Interviewer: The target is the siderophore-interacting protein C-terminal domain-containing protein from Herbaspirillum sp. CAH-3.

Target sequence: MSFMGPRGSLEVNRLQQPQLFGDETCLGLAAALVQAQPHAGAALIFEVDDIAQTSQVLQALGLRDAMVVRRLSGDVHLAQVSEAILRAALPDTDFILVGRAAAIQAIKRRLNGAGVSNRSIKAKAYWAAGKRGLD

Starting minibinder: DDDDDDLEELMELFEKFFKLFSPDEDKKIRIAFAKLIASLVADILTKPLSEEEAKKAAEELLEKIKEKNPGLYSKKAEKILAKIFKFIAKLIQ

Designer: All structures and binding effects here are computed rather than measured, so they may be mistaken.

Interviewer: What happens on changing the binder's leucine 10 to glutamate and arginine 30 to phenylalanine?

Designer: Predicted binding is greatly reduced, so the starting design remains the parent. Phe30 still lies against the target's Thr25 and Trp127 but loses arginine's salt bridge to Asp49. Glu10 puts a charge against the target's nonpolar Leu29. Either could be costly.

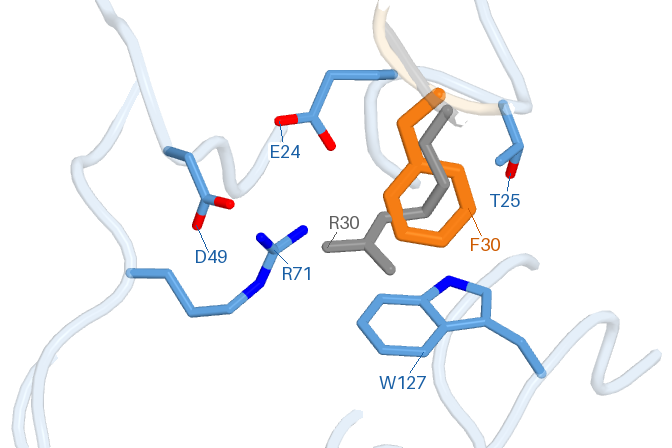
Arginine 30 to phenylalanine near target Thr25, Asp49 and Trp127, with the old side chain gray, the new one orange and target residues blue. Only one of the repeated predictions is pictured each time, with dashes for its possible hydrogen bonds; the text follows the consensus of the predictions, so the two can differ.

Interviewer: And proline 23 to asparagine with alanine 38 to leucine?

Designer: Predicted binding is essentially unchanged, and the parent stays. Leu38 reaches target Ala60 as well as Leu61, while Asn23 gives up a faint loop contact. The binder shifts and its Lys35 loses a hydrogen bond to target Gln53, so gains and losses may cancel.

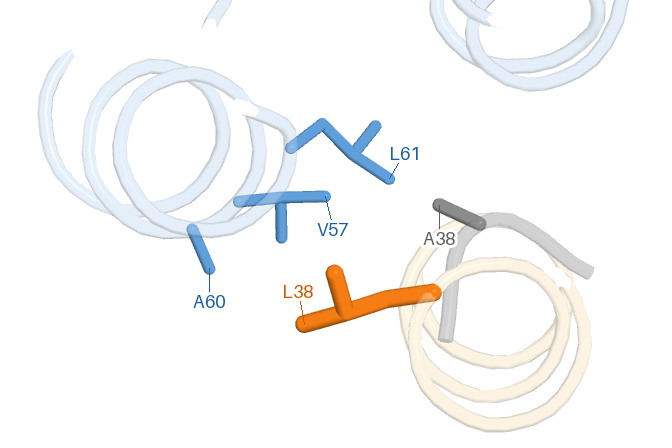
Alanine 38 to leucine, beside target Val57, Ala60 and Leu61.

Interviewer: What about glutamate 8 to proline and phenylalanine 21 to methionine?

Designer: The variant comes out level in the prediction and is set aside. The pose moves, and Pro8 rests against target Lys122 where glutamate formed a salt bridge, suggesting that bridge is dispensable. Neither side chain at binder position 21 engages the target consistently.

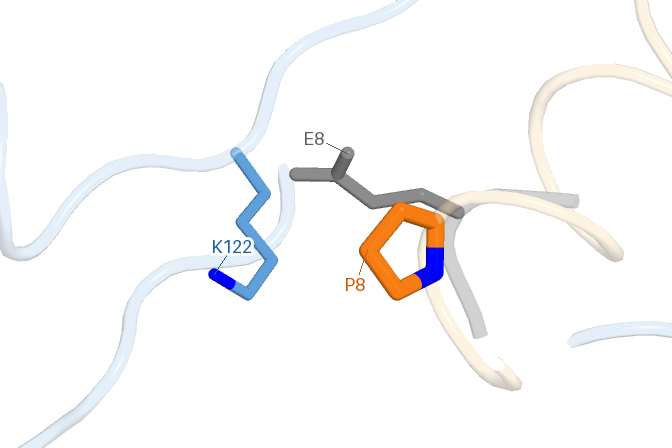
Glutamate 8 to proline, beside target Lys122.

Interviewer: Methionine 11 to histidine, with glutamate 15 to tyrosine?

Designer: The modelled interface deteriorates sharply. Met11 nestles among the target's Leu29, Ile96, Lys122 and Lys124, with a backbone hydrogen bond to Tyr126; histidine keeps only Lys124. Tyr15 contacts target Lys124 and Tyr126 without glutamate's salt bridge. Losing methionine's flexible, nonpolar reach is a plausible cause, though the edits aren't separated.

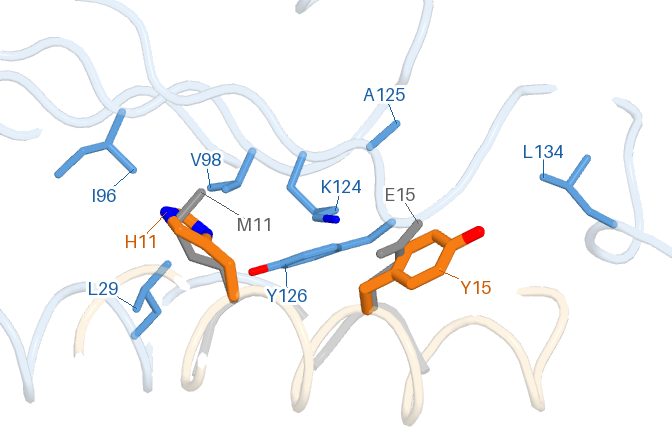
Methionine 11 to histidine and glutamate 15 to tyrosine, with target Leu29, Ile96, Lys124 and Tyr126.

Interviewer: How do phenylalanine 21 to serine and aspartate 26 to lysine fare?

Designer: They come out far behind in the prediction, and the binder cannot be placed reliably. Neither original residue has a lasting hold on the target, so the contacts don't explain this.

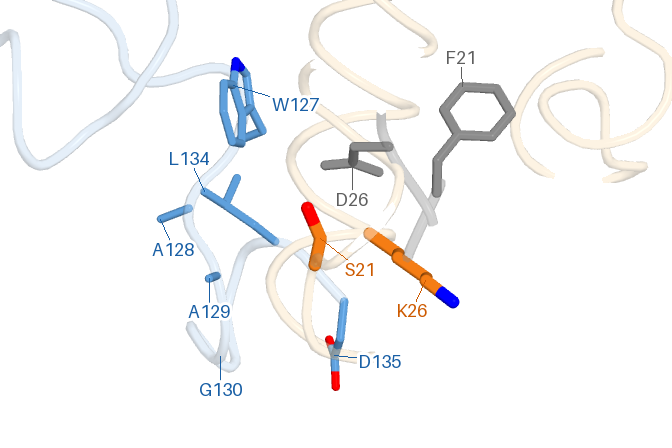
Aspartate 26 to lysine and phenylalanine 21 to serine, overlaid on the parent's pose near target Trp127, Leu134 and Asp135.

Interviewer: Leucine 7 to isoleucine, together with lysine 19 to histidine?

Designer: Predicted binding is improved, and this variant becomes the parent. Binder residue 7 switches from target Ile96 to Leu33. Where Lys19 only grazed target Tyr126, His19 lies against it and hydrogen-bonds to the backbone of Ala125. A compact polar ring seems suited to doing both, although either edit may supply the gain.

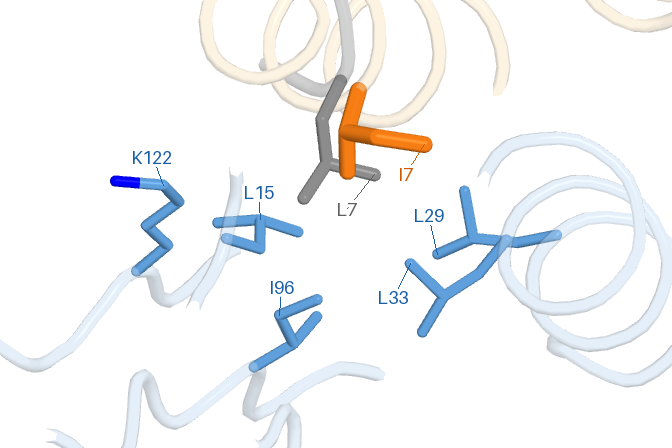
Leucine 7 to isoleucine, among target Leu29, Leu33 and Ile96.

Interviewer: What of glutamate 15 to histidine, phenylalanine 18 to glutamate and leucine 91 to valine?

Designer: That combination is computed to be strongly unfavorable. His15 trades the salt bridge with target Lys124 for contacts with Leu134 and Asp135, and Val91 still meets target Ala36. In the altered pose, binder positions 14, 18 and 19 all lose target Tyr126, which suggests that enclosing this ring matters.

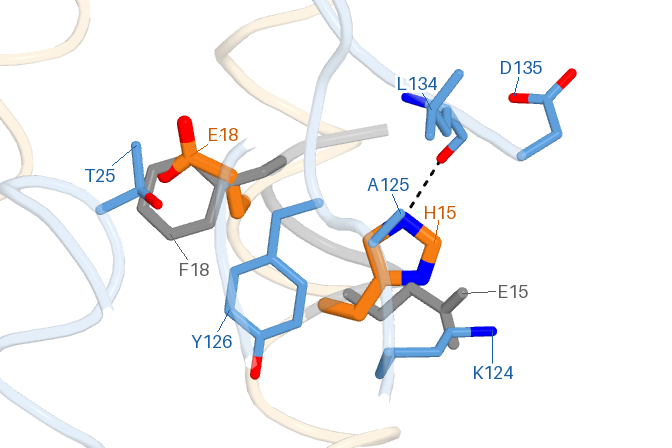
Glutamate 15 to histidine and phenylalanine 18 to glutamate, near target Thr25, Lys124 and Tyr126.

Interviewer: And phenylalanine 18 to asparagine, arginine 30 to isoleucine and isoleucine 92 to leucine?

Designer: Together they are expected to reduce affinity greatly. Asn18 keeps target Tyr126 and hydrogen-bonds to the Thr25 backbone, but offers less nonpolar surface. Binder residue 30 moves from target Trp127 to Thr25, and residue 92 lets go of target Gln35. The binder also shifts off the target's Leu33 and Ala36, so the damage may be distributed.

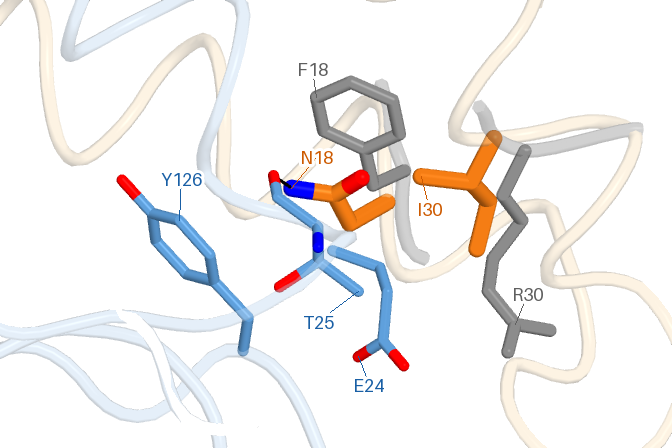
Arginine 30 to isoleucine and phenylalanine 18 to asparagine near target Glu24, Thr25 and Tyr126, with the parent overlaid on the new pose.

Interviewer: Aspartate 2 to serine and aspartate 3 to proline?

Designer: The modelled interface is about as good as before, and neither edit is kept. Both sit in the binder's N-terminal tail. Position 2 stays free, while position 3 exchanges a marginal contact with target Gln37 for packing against Glu11, with no evident net benefit.

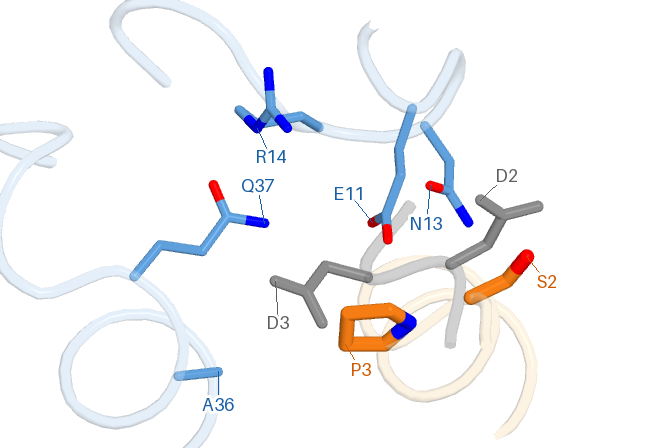
Aspartate 3 to proline and aspartate 2 to serine, near target Glu11, Asn13 and Gln37.

Interviewer: How about aspartate 4 to alanine, aspartate 5 to glutamate and lysine 35 to isoleucine?

Designer: This variant comes out ahead in the prediction, and all its edits carry forward. Lys35 hardly reached target Gln53 in the parent, whereas Ile35 fits against Glu24, Gln53 and Val57. Further along the binder's second helix, Ala38 gains target Leu27, and Ala42 gains Ala60 and Leu61. The new tail residues make no stable contact, so better helix packing is the likelier explanation, though it isn't isolated.

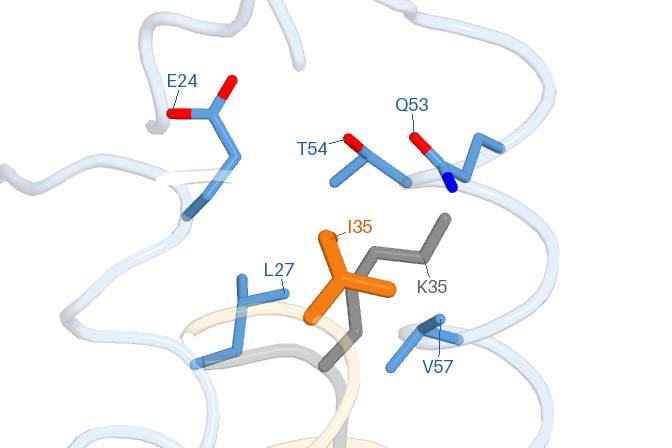
Lysine 35 to isoleucine, with target Glu24, Gln53 and Val57.

Interviewer: Isoleucine 35 to valine, plus leucine 45 to phenylalanine?

Designer: Predicted binding is reduced. The shorter Val35 retains only target Val57. Phe45 adds target Ala31 and Ala32 to its Gln35 contact, but the binder moves, losing packing at the target's Gly28 and Ala60. Shrinking one side chain while enlarging another may unseat the helix.

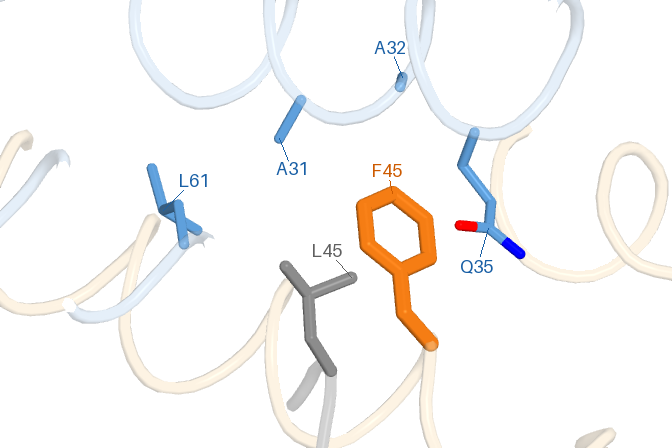
Leucine 45 to phenylalanine, beside target Ala31, Ala32 and Gln35.

Interviewer: What follows from phenylalanine 14 to glutamate and alanine 42 to glutamine?

Designer: The modelled interface deteriorates. Glu14 hydrogen-bonds to target Tyr126 but abandons Gly28 and Leu29, which the phenyl ring covered. Gln42 keeps target Ala60 and loses Leu61 as the pose changes. The new polar bond apparently cannot repay the lost nonpolar packing.

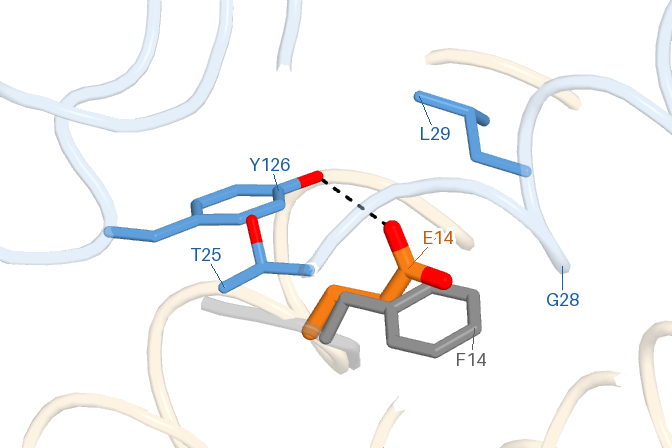
Phenylalanine 14 to glutamate, with target Gly28, Leu29 and Tyr126.

Interviewer: And isoleucine 31 to valine with alanine 34 to glutamate?

Designer: The pair is computed to be unfavorable. Val31 loses isoleucine's hold on target Glu24 and Asp49. Glu34 loses target Thr25 and sits against Glu24, acid beside acid. Repulsion, crowding or the shorter reach could each explain the displaced pose.

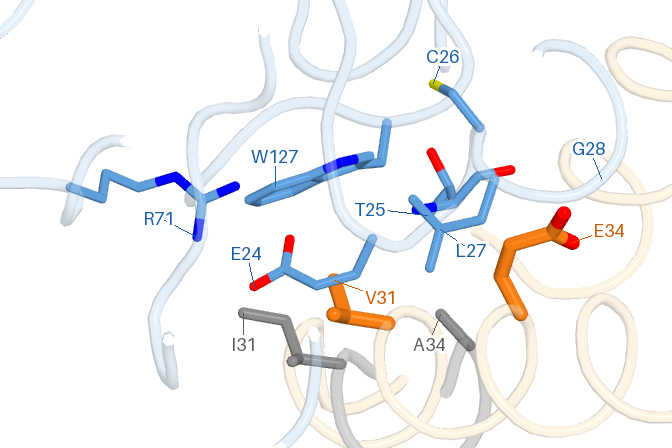
Alanine 34 to glutamate and isoleucine 31 to valine, near target Glu24 and Thr25.

Interviewer: Leucine 10 to valine, with glutamate 15 to phenylalanine?

Designer: These edits are expected to enhance affinity, and both enter the parent. Phe15 gives up the salt bridge but spreads across target Lys124, Ala125 and Tyr126, while Val10 only brushes target Leu29. The binder's Asp6 and Ile7 also gain hydrogen bonds to target Asn13. A flat nonpolar ring may suit position 15; the earlier tyrosine and histidine there came with edits at Met11 or Phe18 that could have masked a benefit.

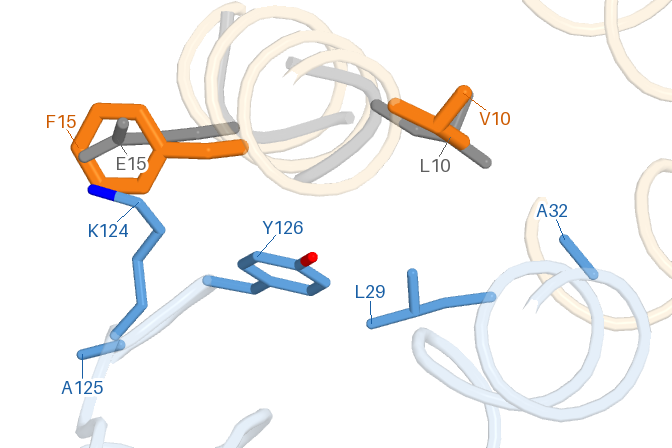
Glutamate 15 to phenylalanine and leucine 10 to valine, with target Leu29, Lys124, Ala125 and Tyr126.

Interviewer: What about aspartate 2 to serine and lysine 27 to glutamate?

Designer: That variant falls behind in the prediction. Glu27 still touches target Trp127 and removes a like-charge pairing with Arg71, but forfeits the salt bridge to Asp49. Position 2 remains unengaged, so the charge reversal is the likelier culprit, though hydrogen bonds to target Asn13 disappear too.

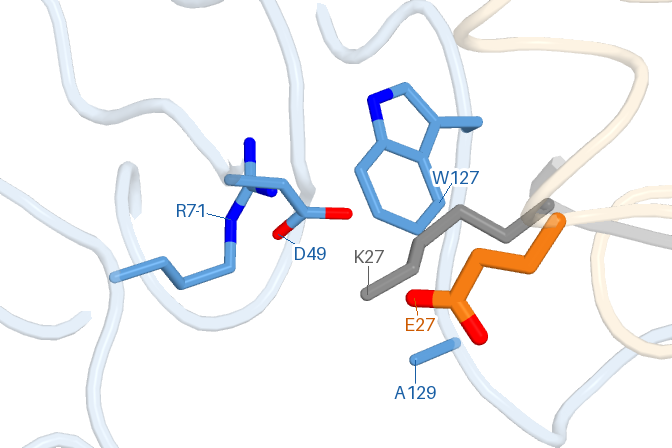
Lysine 27 to glutamate, near target Asp49, Arg71 and Trp127.

Interviewer: Phenylalanine 15 to serine and leucine 91 to isoleucine?

Designer: Predicted binding is reduced by a wide margin. Ser15 keeps target Lys124 and Tyr126 but misses Ala125, and Ile91 keeps target Gln35 and Ala36 but misses Ala32. The binder's Asp6 also releases target Asn13. Thinner packing at either edited site could contribute.

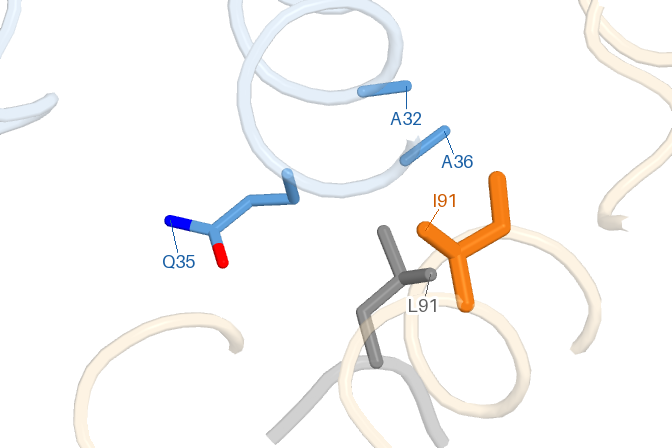
Leucine 91 to isoleucine, beside target Ala32, Gln35 and Ala36.

Interviewer: How do phenylalanine 14 to tryptophan and alanine 42 to valine compare?

Designer: They are computed to be highly unfavorable, with no trustworthy binding arrangement to inspect. In the parent, Phe14 fits against target Gly28, Leu29 and Tyr126, and Ala42 against target Ala60 and Leu61. Both replacements are bulkier, so crowding is a reasonable guess.

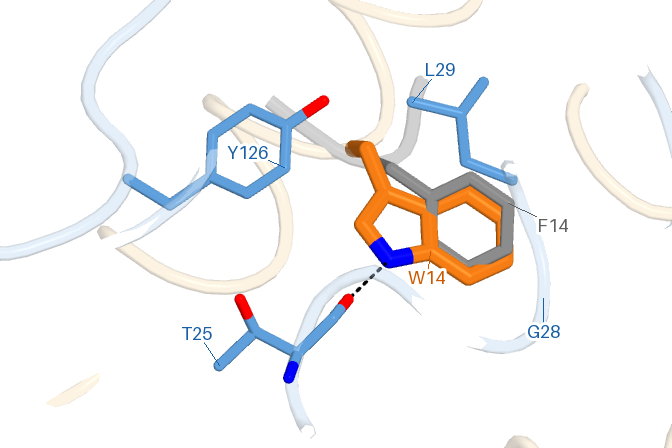
Phenylalanine 14 to tryptophan, with target Gly28, Leu29 and Tyr126.

Interviewer: And isoleucine 7 to valine with phenylalanine 18 to leucine?

Designer: The modelled interface deteriorates severely. Binder residue 7 leaves the target's Asn13, Ala32, Leu33 and Ala36 for its Leu10, Val12, Leu15 and Ile96 as the pose rearranges. Leu18 keeps target Thr25 and Tyr126, but without an aromatic face. Staying nonpolar seems insufficient at one or both sites.

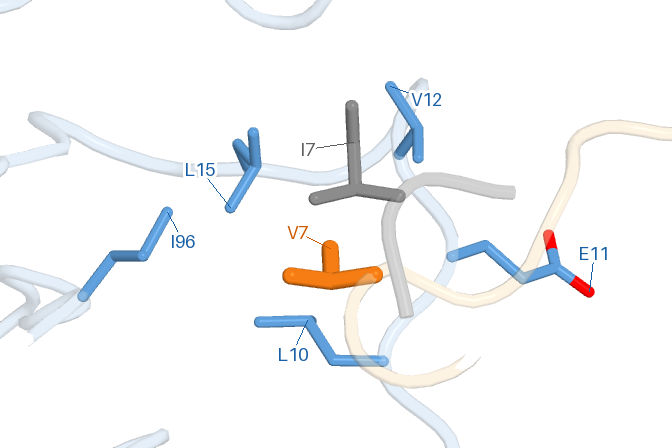
Isoleucine 7 to valine near target Leu10, Val12, Leu15 and Ile96, with the parent overlaid on the new pose.

Interviewer: Alanine 34 to glycine and isoleucine 92 to alanine?

Designer: Predicted binding is about unchanged, so the parent stands. Gly34 only skims target Glu24 and Thr25, and Ala92 nearly loses target Gln35. New contacts may compensate: binder Ile88 meets target Ala32, and binder Leu91 makes a backbone hydrogen bond to target Gln35.

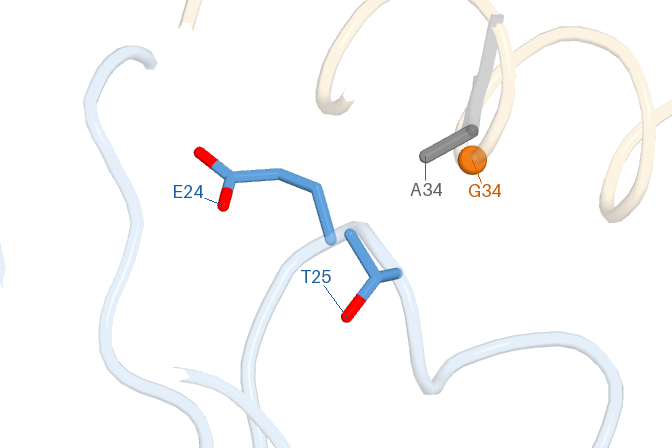
Alanine 34 to glycine, beside target Glu24 and Thr25.

Interviewer: Which design is best overall?

Designer: The variant that introduced Val10 and Phe15, which also inherits Ala4, Glu5, Ile7, His19 and Ile35. It comes out far ahead of the start in the prediction, with a confidently modelled interface.

Final sequence: DDDAEDIEEVMELFFKFFHLFSPDEDKKIRIAFAILIASLVADILTKPLSEEEAKKAAEELLEKIKEKNPGLYSKKAEKILAKIFKFIAKLIQ

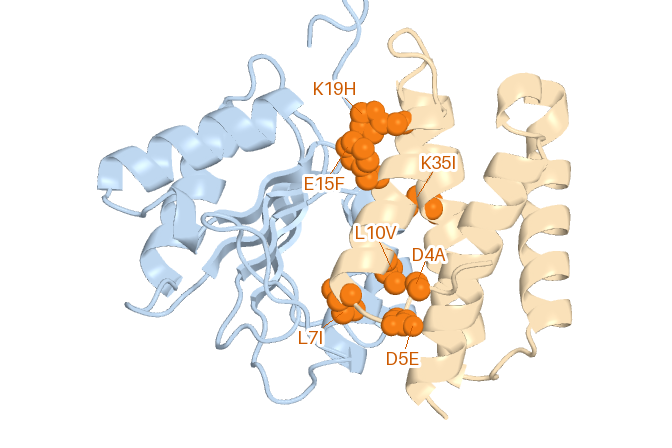
The whole final complex, with the target pale blue, the binder pale orange and side chains that differ from the start as orange spheres.

Interviewer: So what does this target want from a binder?

Designer: The predictions favor a first helix that surrounds target Tyr126 and its neighbors with rings, namely Phe14, Phe15, Phe18 and His19. Alongside them, a flexible Met11 reaches target Leu29 and Lys124, and a branched Ile7 meets target Leu33.

On the binder's second helix, they favor a positive Lys27 near target Asp49, isoleucines at 31 and 35 against target Glu24, and small residues at 34 and 42. The binder's Leu45 and Leu91 add nonpolar packing around target Gln35.

They disfavor polar replacements at binder positions 11, 14 and 18, acids at 27 and 34, extra bulk at 14 and 42, and trimming the interface isoleucines at 7, 31 and 35 to valine. Because the edits come in groups, each single-position preference remains an inference.